# Tuning a nanobody against a mycobacterial DNA-deoxyinosine glycosylase

The target was a DNA-deoxyinosine glycosylase from Mycobacteriaceae, a repair enzyme that removes deaminated bases from DNA. The nanobody's site combined a short helix with several surrounding loops.

Target sequence: MTELLHGLEPILGQLPRILILGNMPSAMSLASGQYYGNPRNAFWRITGALFGFDASASYPDRVNALQAHQVAVWDVLRSCRRVGSLDSAVERDSMVPNDFAAFFTTYRTLERVVFNGAAAETNFRRLVGTPPLASVRAPSTSPAQTMRLEDKLAAWRAALEKI

Starting nanobody: QWQLVESGGGLVQAGGSLRLSCTASGFTYPRILDGWYRQTAGNEREWVAFIASDGTYAYADSVKGRFTISRDNAKNTVYLQMNSLKPEDTAVYYCATLTGSGIGGLSWGQGTPVTVSS

Backbone model:
């Protein structure tokens, strides 16, 4: 029997300016209740380098650092069915997106959406529509995306900088 | 039909050690992620550690450096070695597993209580 997976609540501060969107949390992230909980995922090393915090700090300290830099983190999918942990194993007809219309109405300080990987952007556009804010895709921080860390870092720096 | 059976809990003095075991049986699909969680009365279950079938592991911040998770595939058993125990570690400890069936939730054991006296 296949049950629905449910995503995590967003990382949010009071006045977010950048929203980073993944597609759906990995099995390790769901198991720990922590965004990008696979230690091989580059997200925390990349954001730590760009925002000046220690990627090995406690999870609450890392979350606080993102919030202090007005960065919110969420995923496109609220729920889906998936075999295993890979985005490619998500059942297409089971995908339910988060309510982004309500979210953008609530958090009016948002200026930019950064998609963490192709699946996030593709599914957002297919299921939700055109982002109502400036948006950019960055290379996935997943270890399945084999780009060198230095190259990912350069692309994420460009994505998080102003237009 | 499937079972997860925890053992190894008990009463221990602060600074002491315990080794928890969780033996799995009856799962139709391969287990891809095993974990330990703990719960105190009136609180939600707190993640402690996980180990994946590819050997990837992680720990909650409160236990890093003191607890070690390991897996013996031949015995279908996951272990949690708990060293330098503190009164704050007092909880009911649960093992849990995620299989490759695509199910949304973890399968849970019945729990084993651990009490750390000061």
């Amino acid at each position: 029997m296949t049950e629905l997976l449910h995503g995590l609540e967003p990382i949010l501060g009071q006045l977010p300016r950048i929203l980073i969107l993944g597609n759906m949390p990995s099995a390790m992230s769901l198991a720990s209740g922590q965004y990008y909980g696979n230690p091989r995922n580059a997200f925390w090393r990349i954001t730590g380098a760009l925002f000046g915090f220690d990627a090995s700090a406690s999870y609450p300290d890392r979350v606080n650092a993102l919030q202090a830099h007005q960065v919110a983190v969420w995923d496109v999918l609220r729920s889906c069915r998936r075999v295993g942990s890979l985005d490619s194993a998500v059942e297409r007809d089971s995908m339910v997106p988060n309510d982004f219309a309500a979210f953008f109405t609530t958090y009016r300080t948002l200026e930019r959406v950064v998609f963490n990987g192709a699946a996030a952007e593709t599914n957002f556009r297919r299921l939700v529509g055109t982002p109502p804010l400036a948006s950019v895709r960055a290379p996935s921080t997943s270890p399945a995306q084999t780009m060198r860390l230095e190259d990912k870092l350069a692309a994420w720096r460009a994505a998080l900088e102003k237009i | 039909q499937w079972q997860l059976v925890e053992s190894g809990g008990g009463l221990v003095q602060a600074g002491g050690s315990l080794r928890l075991s969780c033996t799995a049986s009856g799962f139709t699909y391969p287990r891809i992620l095993d974990g330990w969680y703990r719960q105190t009365a009136g609180n939600e279950r707190e993640w402690v550690a996980f180990i994946a079938s590819d050997g990837t592991y992680a720990y909650a911040d409160s236990v890093k450096g003191r607890f070690t998770i390991s897996r013996d595939n031949a015995k279908n058993t996951v272990y949690l070695q708990m060293n330098s125990l503190k009164p704050e570690d007092t909880a009911v400890y649960y093992c849990a597993t995620l299989t490759g069936s695509g199910i949304g939730g973890l399968s849970w054991g019945q729990g084993t209580p651990v009490t750390v006296s000061s």

All structures and outcomes here were computed rather than measured, with each mutation judged by how favorable its predicted interface looked. Residues are numbered sequentially along each chain, without an antibody numbering scheme.

In the starting model, the nanobody's L33, Y37, W47, F50 and T56 gathered around the target helix bearing A27, M28, A31 and S32. Nanobody D54 formed a salt bridge with target R40, framework residue D61 met target S58 and Y59, and I32 of CDR1 rested against target G84. CDR3 made only glancing contact. Each variant was built on, and compared with, the best design up to that point, called the parent.

## 1. F50→W

The CDR2 mutation F50→W was predicted to diminish binding sharply. The phenylalanine had lain against target M28, a good match between an aromatic ring and a flexible, nonpolar side chain. With tryptophan, the nanobody could no longer be placed reliably, suggesting that the larger indole did not fit. The starting design remained the parent.

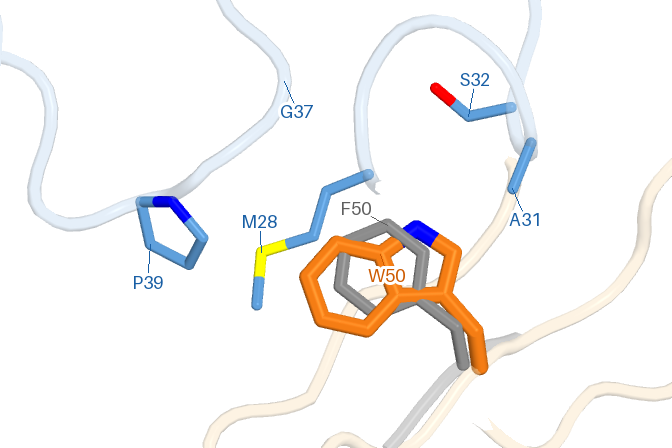
F50→W beside target M28, A31, S32 and P39, with the old side chain in gray, the new one in orange and target residues in blue. Only one of the repeated predictions is pictured each time, with dashes for its possible hydrogen bonds; the text goes by what most predictions agree on, which may be fewer bonds.

## 2. I32→L/L33→W

This pair of CDR1 mutations greatly diminished predicted binding and was dropped. In the parent, I32 leaned on target G84, while L33 covered target A27 and M28. The variant had no dependable binding geometry. Crowding of the helix by tryptophan was a plausible cause, but the altered branching at position 32 could also have contributed.

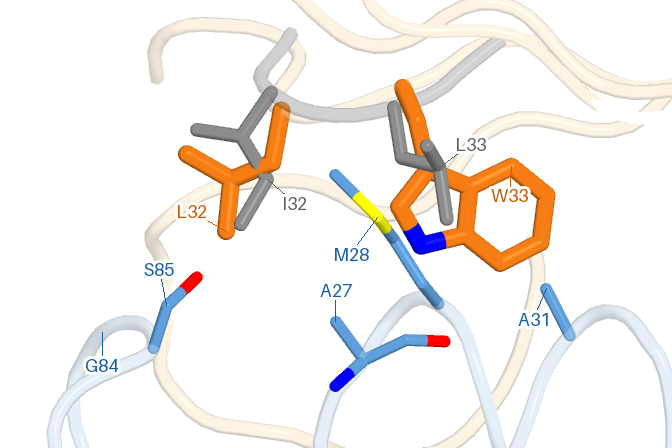
I32→L/L33→W with target A27, M28, A31, G84 and S85.

## 3. G100→V/G102→L

Predicted binding fell steeply when these two CDR3 glycines became valine and leucine. Both had skimmed the target's R82–G84 loop. V100 still only grazed it, whereas L102 settled against target L5 and R82. Elsewhere, nanobody L33 shifted from target A27 to A31, and nanobody L98 took up the contact with A27.

The added packing did not explain the loss. Glycine allows backbone angles that other residues resist, so one or both mutations may have strained the loop. Neither was kept.

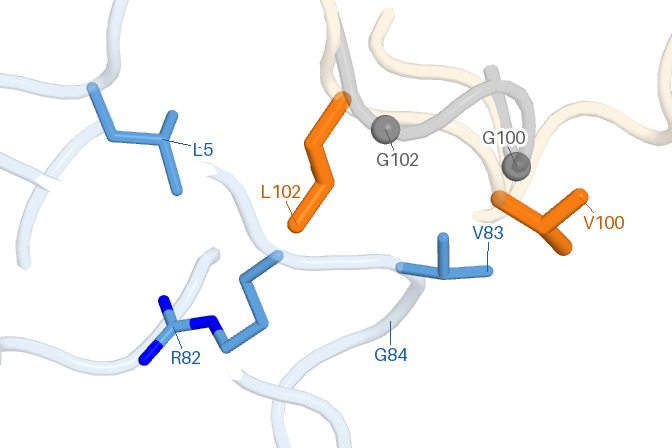
G100→V/G102→L near target L5, R82, V83 and G84.

## 4. T56→S/G104→R

Combining T56→S in CDR2 with G104→R in CDR3 was predicted to diminish binding severely, so the parent stood. T56 had fitted against target M28 and P39, and G104 had brushed target E3 and L5. No trustworthy complex emerged, and this variant alone could not distinguish the cost of trimming one side chain from that of adding another.

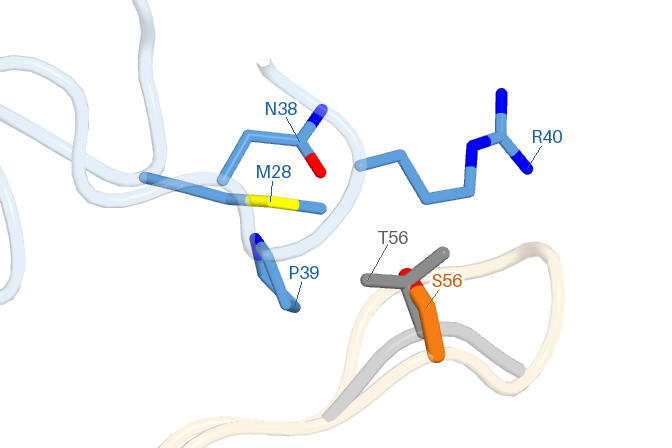
T56→S near target M28, N38, P39 and R40, with the variant superimposed on the parent's pose.

## 5. T56→S

On its own, T56→S also caused a large drop in predicted binding and was discarded. Serine retains threonine's hydroxyl but lacks its methyl group, and that small difference left the nanobody without a well-defined placement. The methyl probably supplied nonpolar contact with target M28 and P39, and threonine's branching may also have steadied the local backbone. This mutation was enough to account for the preceding result.

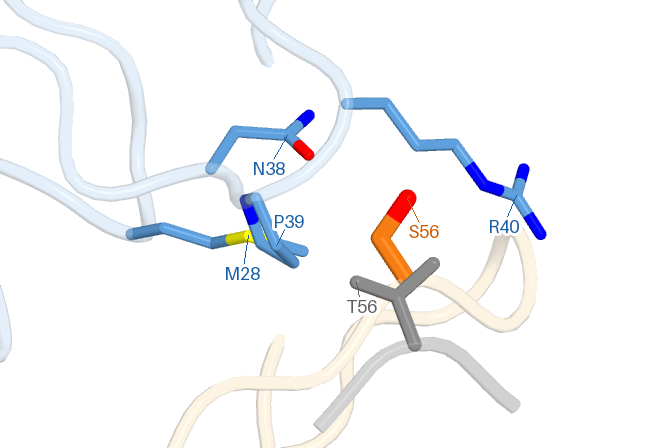
T56→S among target M28, N38, P39 and R40.

## 6. Y57→I/I103→R

The variant carrying Y57→I in CDR2 and I103→R in CDR3 was predicted to bind far more weakly and was set aside. Both original residues were peripheral: Y57 just reached target P39, and I103 lay loosely by target M1, T2, L5 and R82. Such light contacts did not explain why the modelled complex became unreliable, and neither mutation could be singled out.

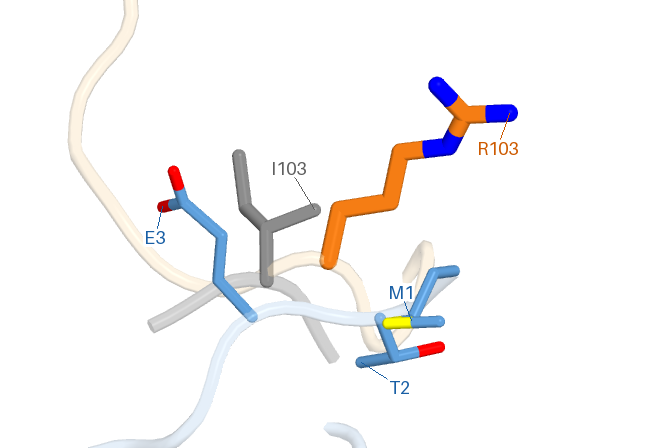
I103→R beside target M1, T2 and E3.

## 7. I103→L

Exchanging I103 for leucine left predicted binding essentially unchanged. Leucine sat more firmly against target T2 than isoleucine had, but rearranging an aliphatic side chain of the same size apparently offered little. The parent kept its isoleucine.

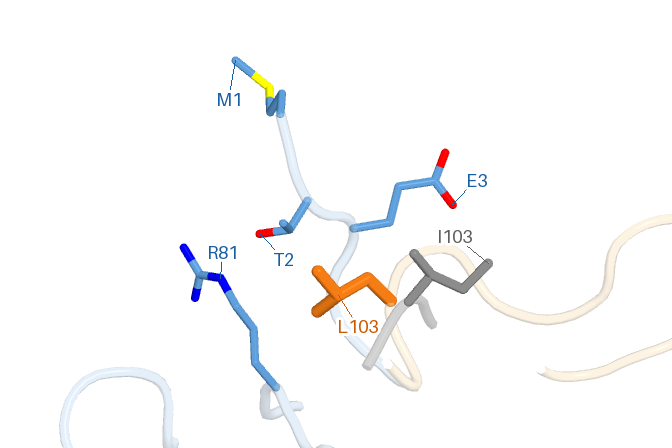
I103→L with target M1, T2, E3 and R81.

## 8. S53→D/T56→S

Together, these CDR2 mutations were predicted to diminish binding heavily, and the pair was rejected. S53 had no persistent target partner, while T56 lay against target M28 and P39. The variant's position on the target was uncertain. Because T56→S had done the same alone, the result said little about aspartate at position 53.

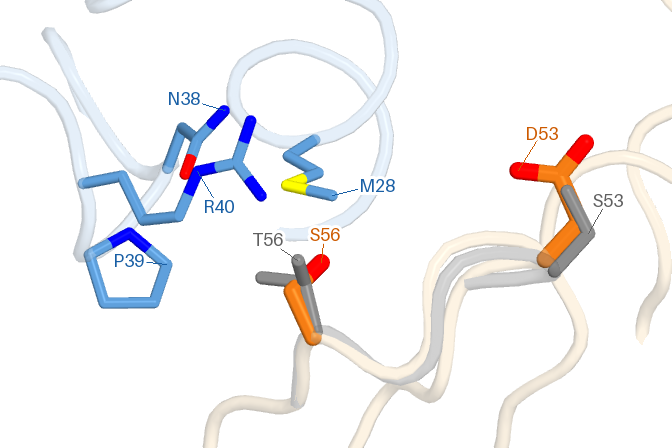
S53→D/T56→S overlaid on the parent's pose, with target M28, N38, P39 and R40.

## 9. I103→Y

Tyrosine at position 103 was predicted to boost binding. Where isoleucine had hovered near the target's N-terminus and R82, the tyrosine lay against target V83 and E91 and formed a hydrogen bond to E91. A ring tipped with a hydroxyl seemed well suited to this patch, which offered a nonpolar surface next to a carboxylate. This variant became the parent.

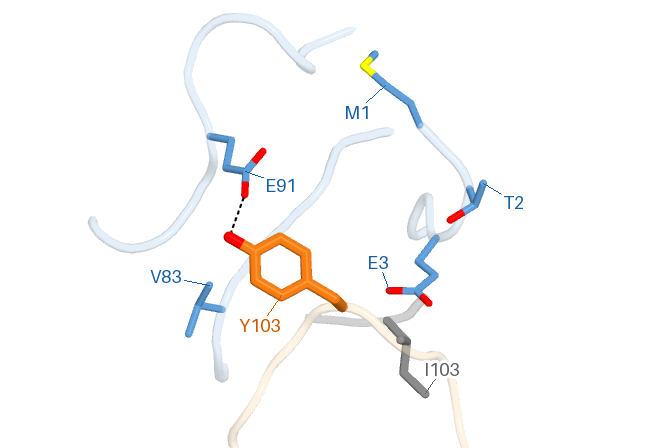
I103→Y with target M1, T2, E3, V83 and E91.

## 10. L33→Y

In the new parent, L33→Y strongly diminished predicted binding and was not retained. Leucine's contact with target A27 and M28 gave way to a complex that could not be modelled with confidence. Like the earlier variant containing L33→W, this suggested that the space against the helix suited a medium aliphatic side chain and was too tight for a large aromatic one.

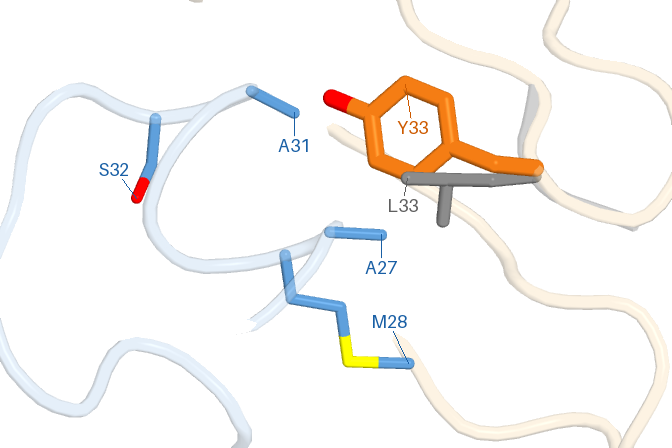
L33→Y placed on the parent's pose, beside target A27, M28, A31 and S32.

## 11. S53→D/G100→S

A boost in predicted binding followed when S53→D in CDR2 was paired with G100→S in CDR3. The contacts hardly explained it. D53, like the serine before it, had no steady partner, and S100 only brushed target V83 and G84, where glycine had brushed V83. Longer-range electrostatics or a change in loop preference might have helped, but neither mutation was tested alone. Both passed into the new parent, alongside Y103.

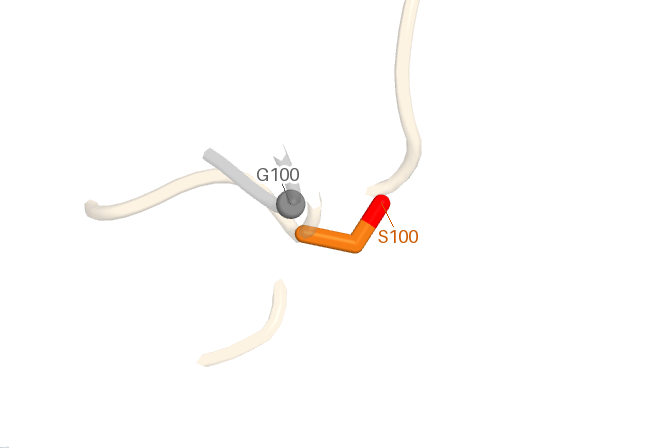
G100→S, with no target residue near enough to be drawn.

## 12. Y103→E

Glutamate in place of Y103 was predicted to diminish binding drastically. In this parent, the tyrosine nestled among target T2, R81, V83 and E91 and hydrogen-bonded to E91. Glutamate kept only a faint contact with target M1, and new packing between nanobody A58 and target P39 did not compensate. Beyond the loss of the ring, repulsion from target E91 and E3 was a likely factor. Tyrosine stayed.

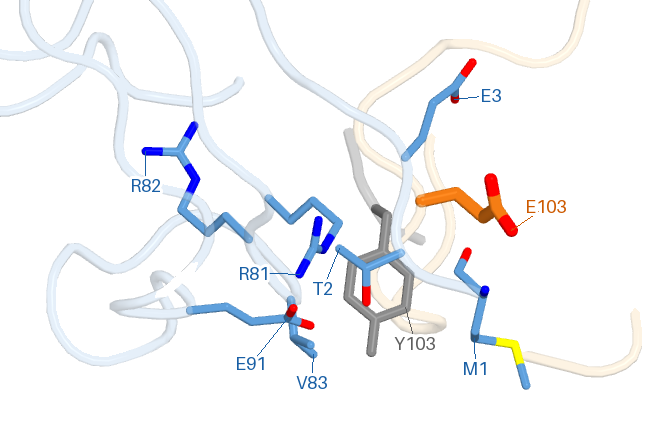
Y103→E with target M1, T2, E3, R81, V83 and E91.

## 13. D54→W

The CDR2 mutation D54→W brought a large loss of predicted binding, leaving the parent in place. It removed the salt bridge to target R40, and no convincing arrangement of the two proteins remained. The charge pair was probably important, although a substitution this drastic could not separate lost charge from added bulk.

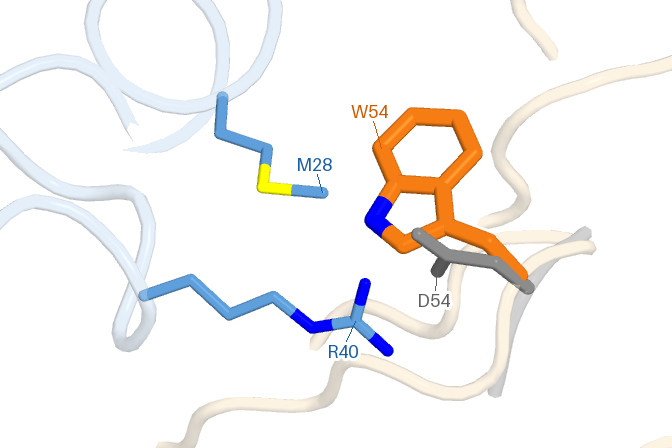
D54→W superimposed on the parent's pose, near target M28 and R40.

## 14. S101→G

Removing the side chain of S101 in CDR3 was predicted to boost binding. Position 101 only grazed target V83 before and after, but nearby, nanobody G104 gained a backbone-to-backbone hydrogen bond with target R82. Glycine may have let CDR3 relax into a shape that lay better along the target loop. The mutation was carried forward in the new parent.

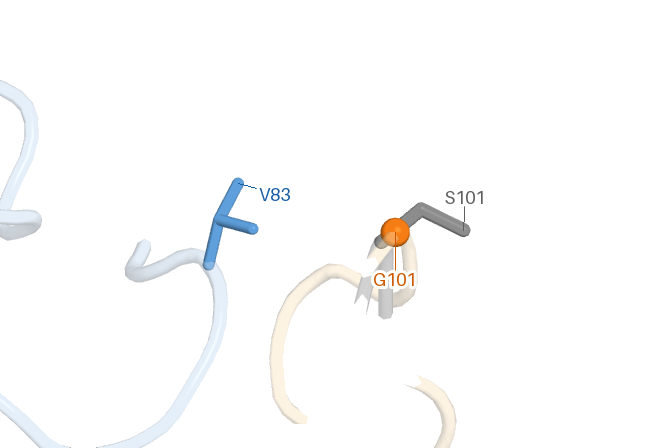
S101→G next to target V83.

## 15. G104→R

Tested alone, G104→R diminished predicted binding, though less severely than the earlier losses. The main-chain hydrogen bond to target R82 disappeared, and the arginine made only marginal contact with target M1 and E3. A long side chain here probably disturbed the close approach of the two backbones, so glycine was retained.

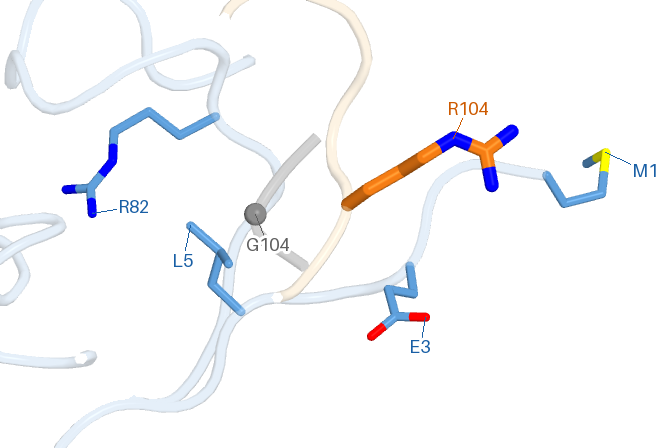
G104→R near target M1, E3, L5 and R82.

## 16. Y103→K

With lysine at position 103, predicted binding held about level, and the parent was kept. The contacts nevertheless changed considerably. Tyrosine's interactions with target T2, R81, V83 and E91 were replaced by a main-chain hydrogen bond to the backbone of target E3. Nanobody Y37 also lost its packing against target A31, and nanobody G104 lost its bond to target R82.

These contacts alone did not explain the even outcome. Given the contrast with glutamate, a positive charge near target E3 and E91 may have offset the losses.

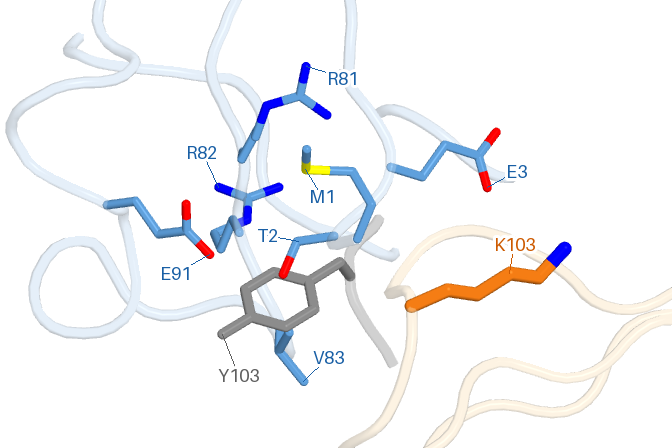
Y103→K with target T2, E3, R81, R82, V83 and E91.

## The best design

The best design was variant 14, carrying S53→D/G100→S/S101→G/I103→Y. Its interface was modelled with confidence, and it was predicted to bind far better than the starting nanobody.

Final sequence: QWQLVESGGGLVQAGGSLRLSCTASGFTYPRILDGWYRQTAGNEREWVAFIADDGTYAYADSVKGRFTISRDNAKNTVYLQMNSLKPEDTAVYYCATLTSGGYGGLSWGQGTPVTVSS

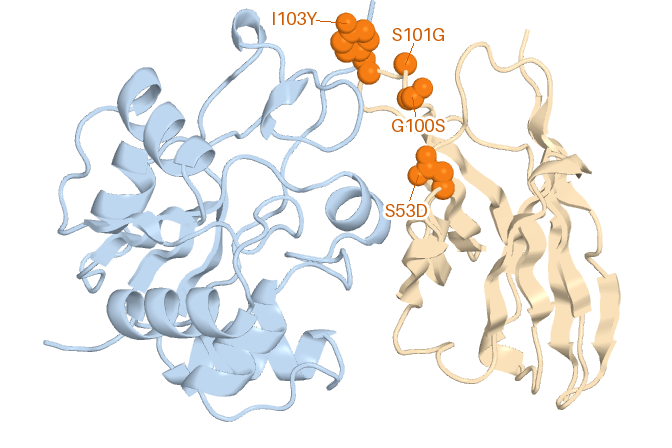
The whole final complex, with the target in pale blue, the nanobody in pale orange and the side chains that differ from the start as orange spheres.

## What this target wants from a binder

The predictions favored a closely fitted, largely nonpolar surface around target M28. On the nanobody, that meant a medium aliphatic residue at 33, phenylalanine at 50 and threonine at 56, with the latter two also meeting target P39. Beside them, an acidic residue at 54 paired with target R40. Larger aromatics at 33 or 50, serine at 56 and tryptophan at 54 were all strongly disfavored.

The framework extended this surface, with Y37 and W47 against the target helix and D61 at target S58 and Y59, while I32 of CDR1 met target G84. These contacts appeared in both the starting and final models, but none of the four positions was varied alone.

The room for predicted improvement lay mainly in CDR3. Position 103 favored tyrosine, which could both pack and hydrogen-bond at target V83 and E91. Lysine did about as well, aliphatic residues offered less, and glutamate was one to avoid. Around it, the predictions favored small residues along the target's R82–G84 loop: glycine at 101 and 104, and no pair of branched hydrophobic side chains at 100 and 102.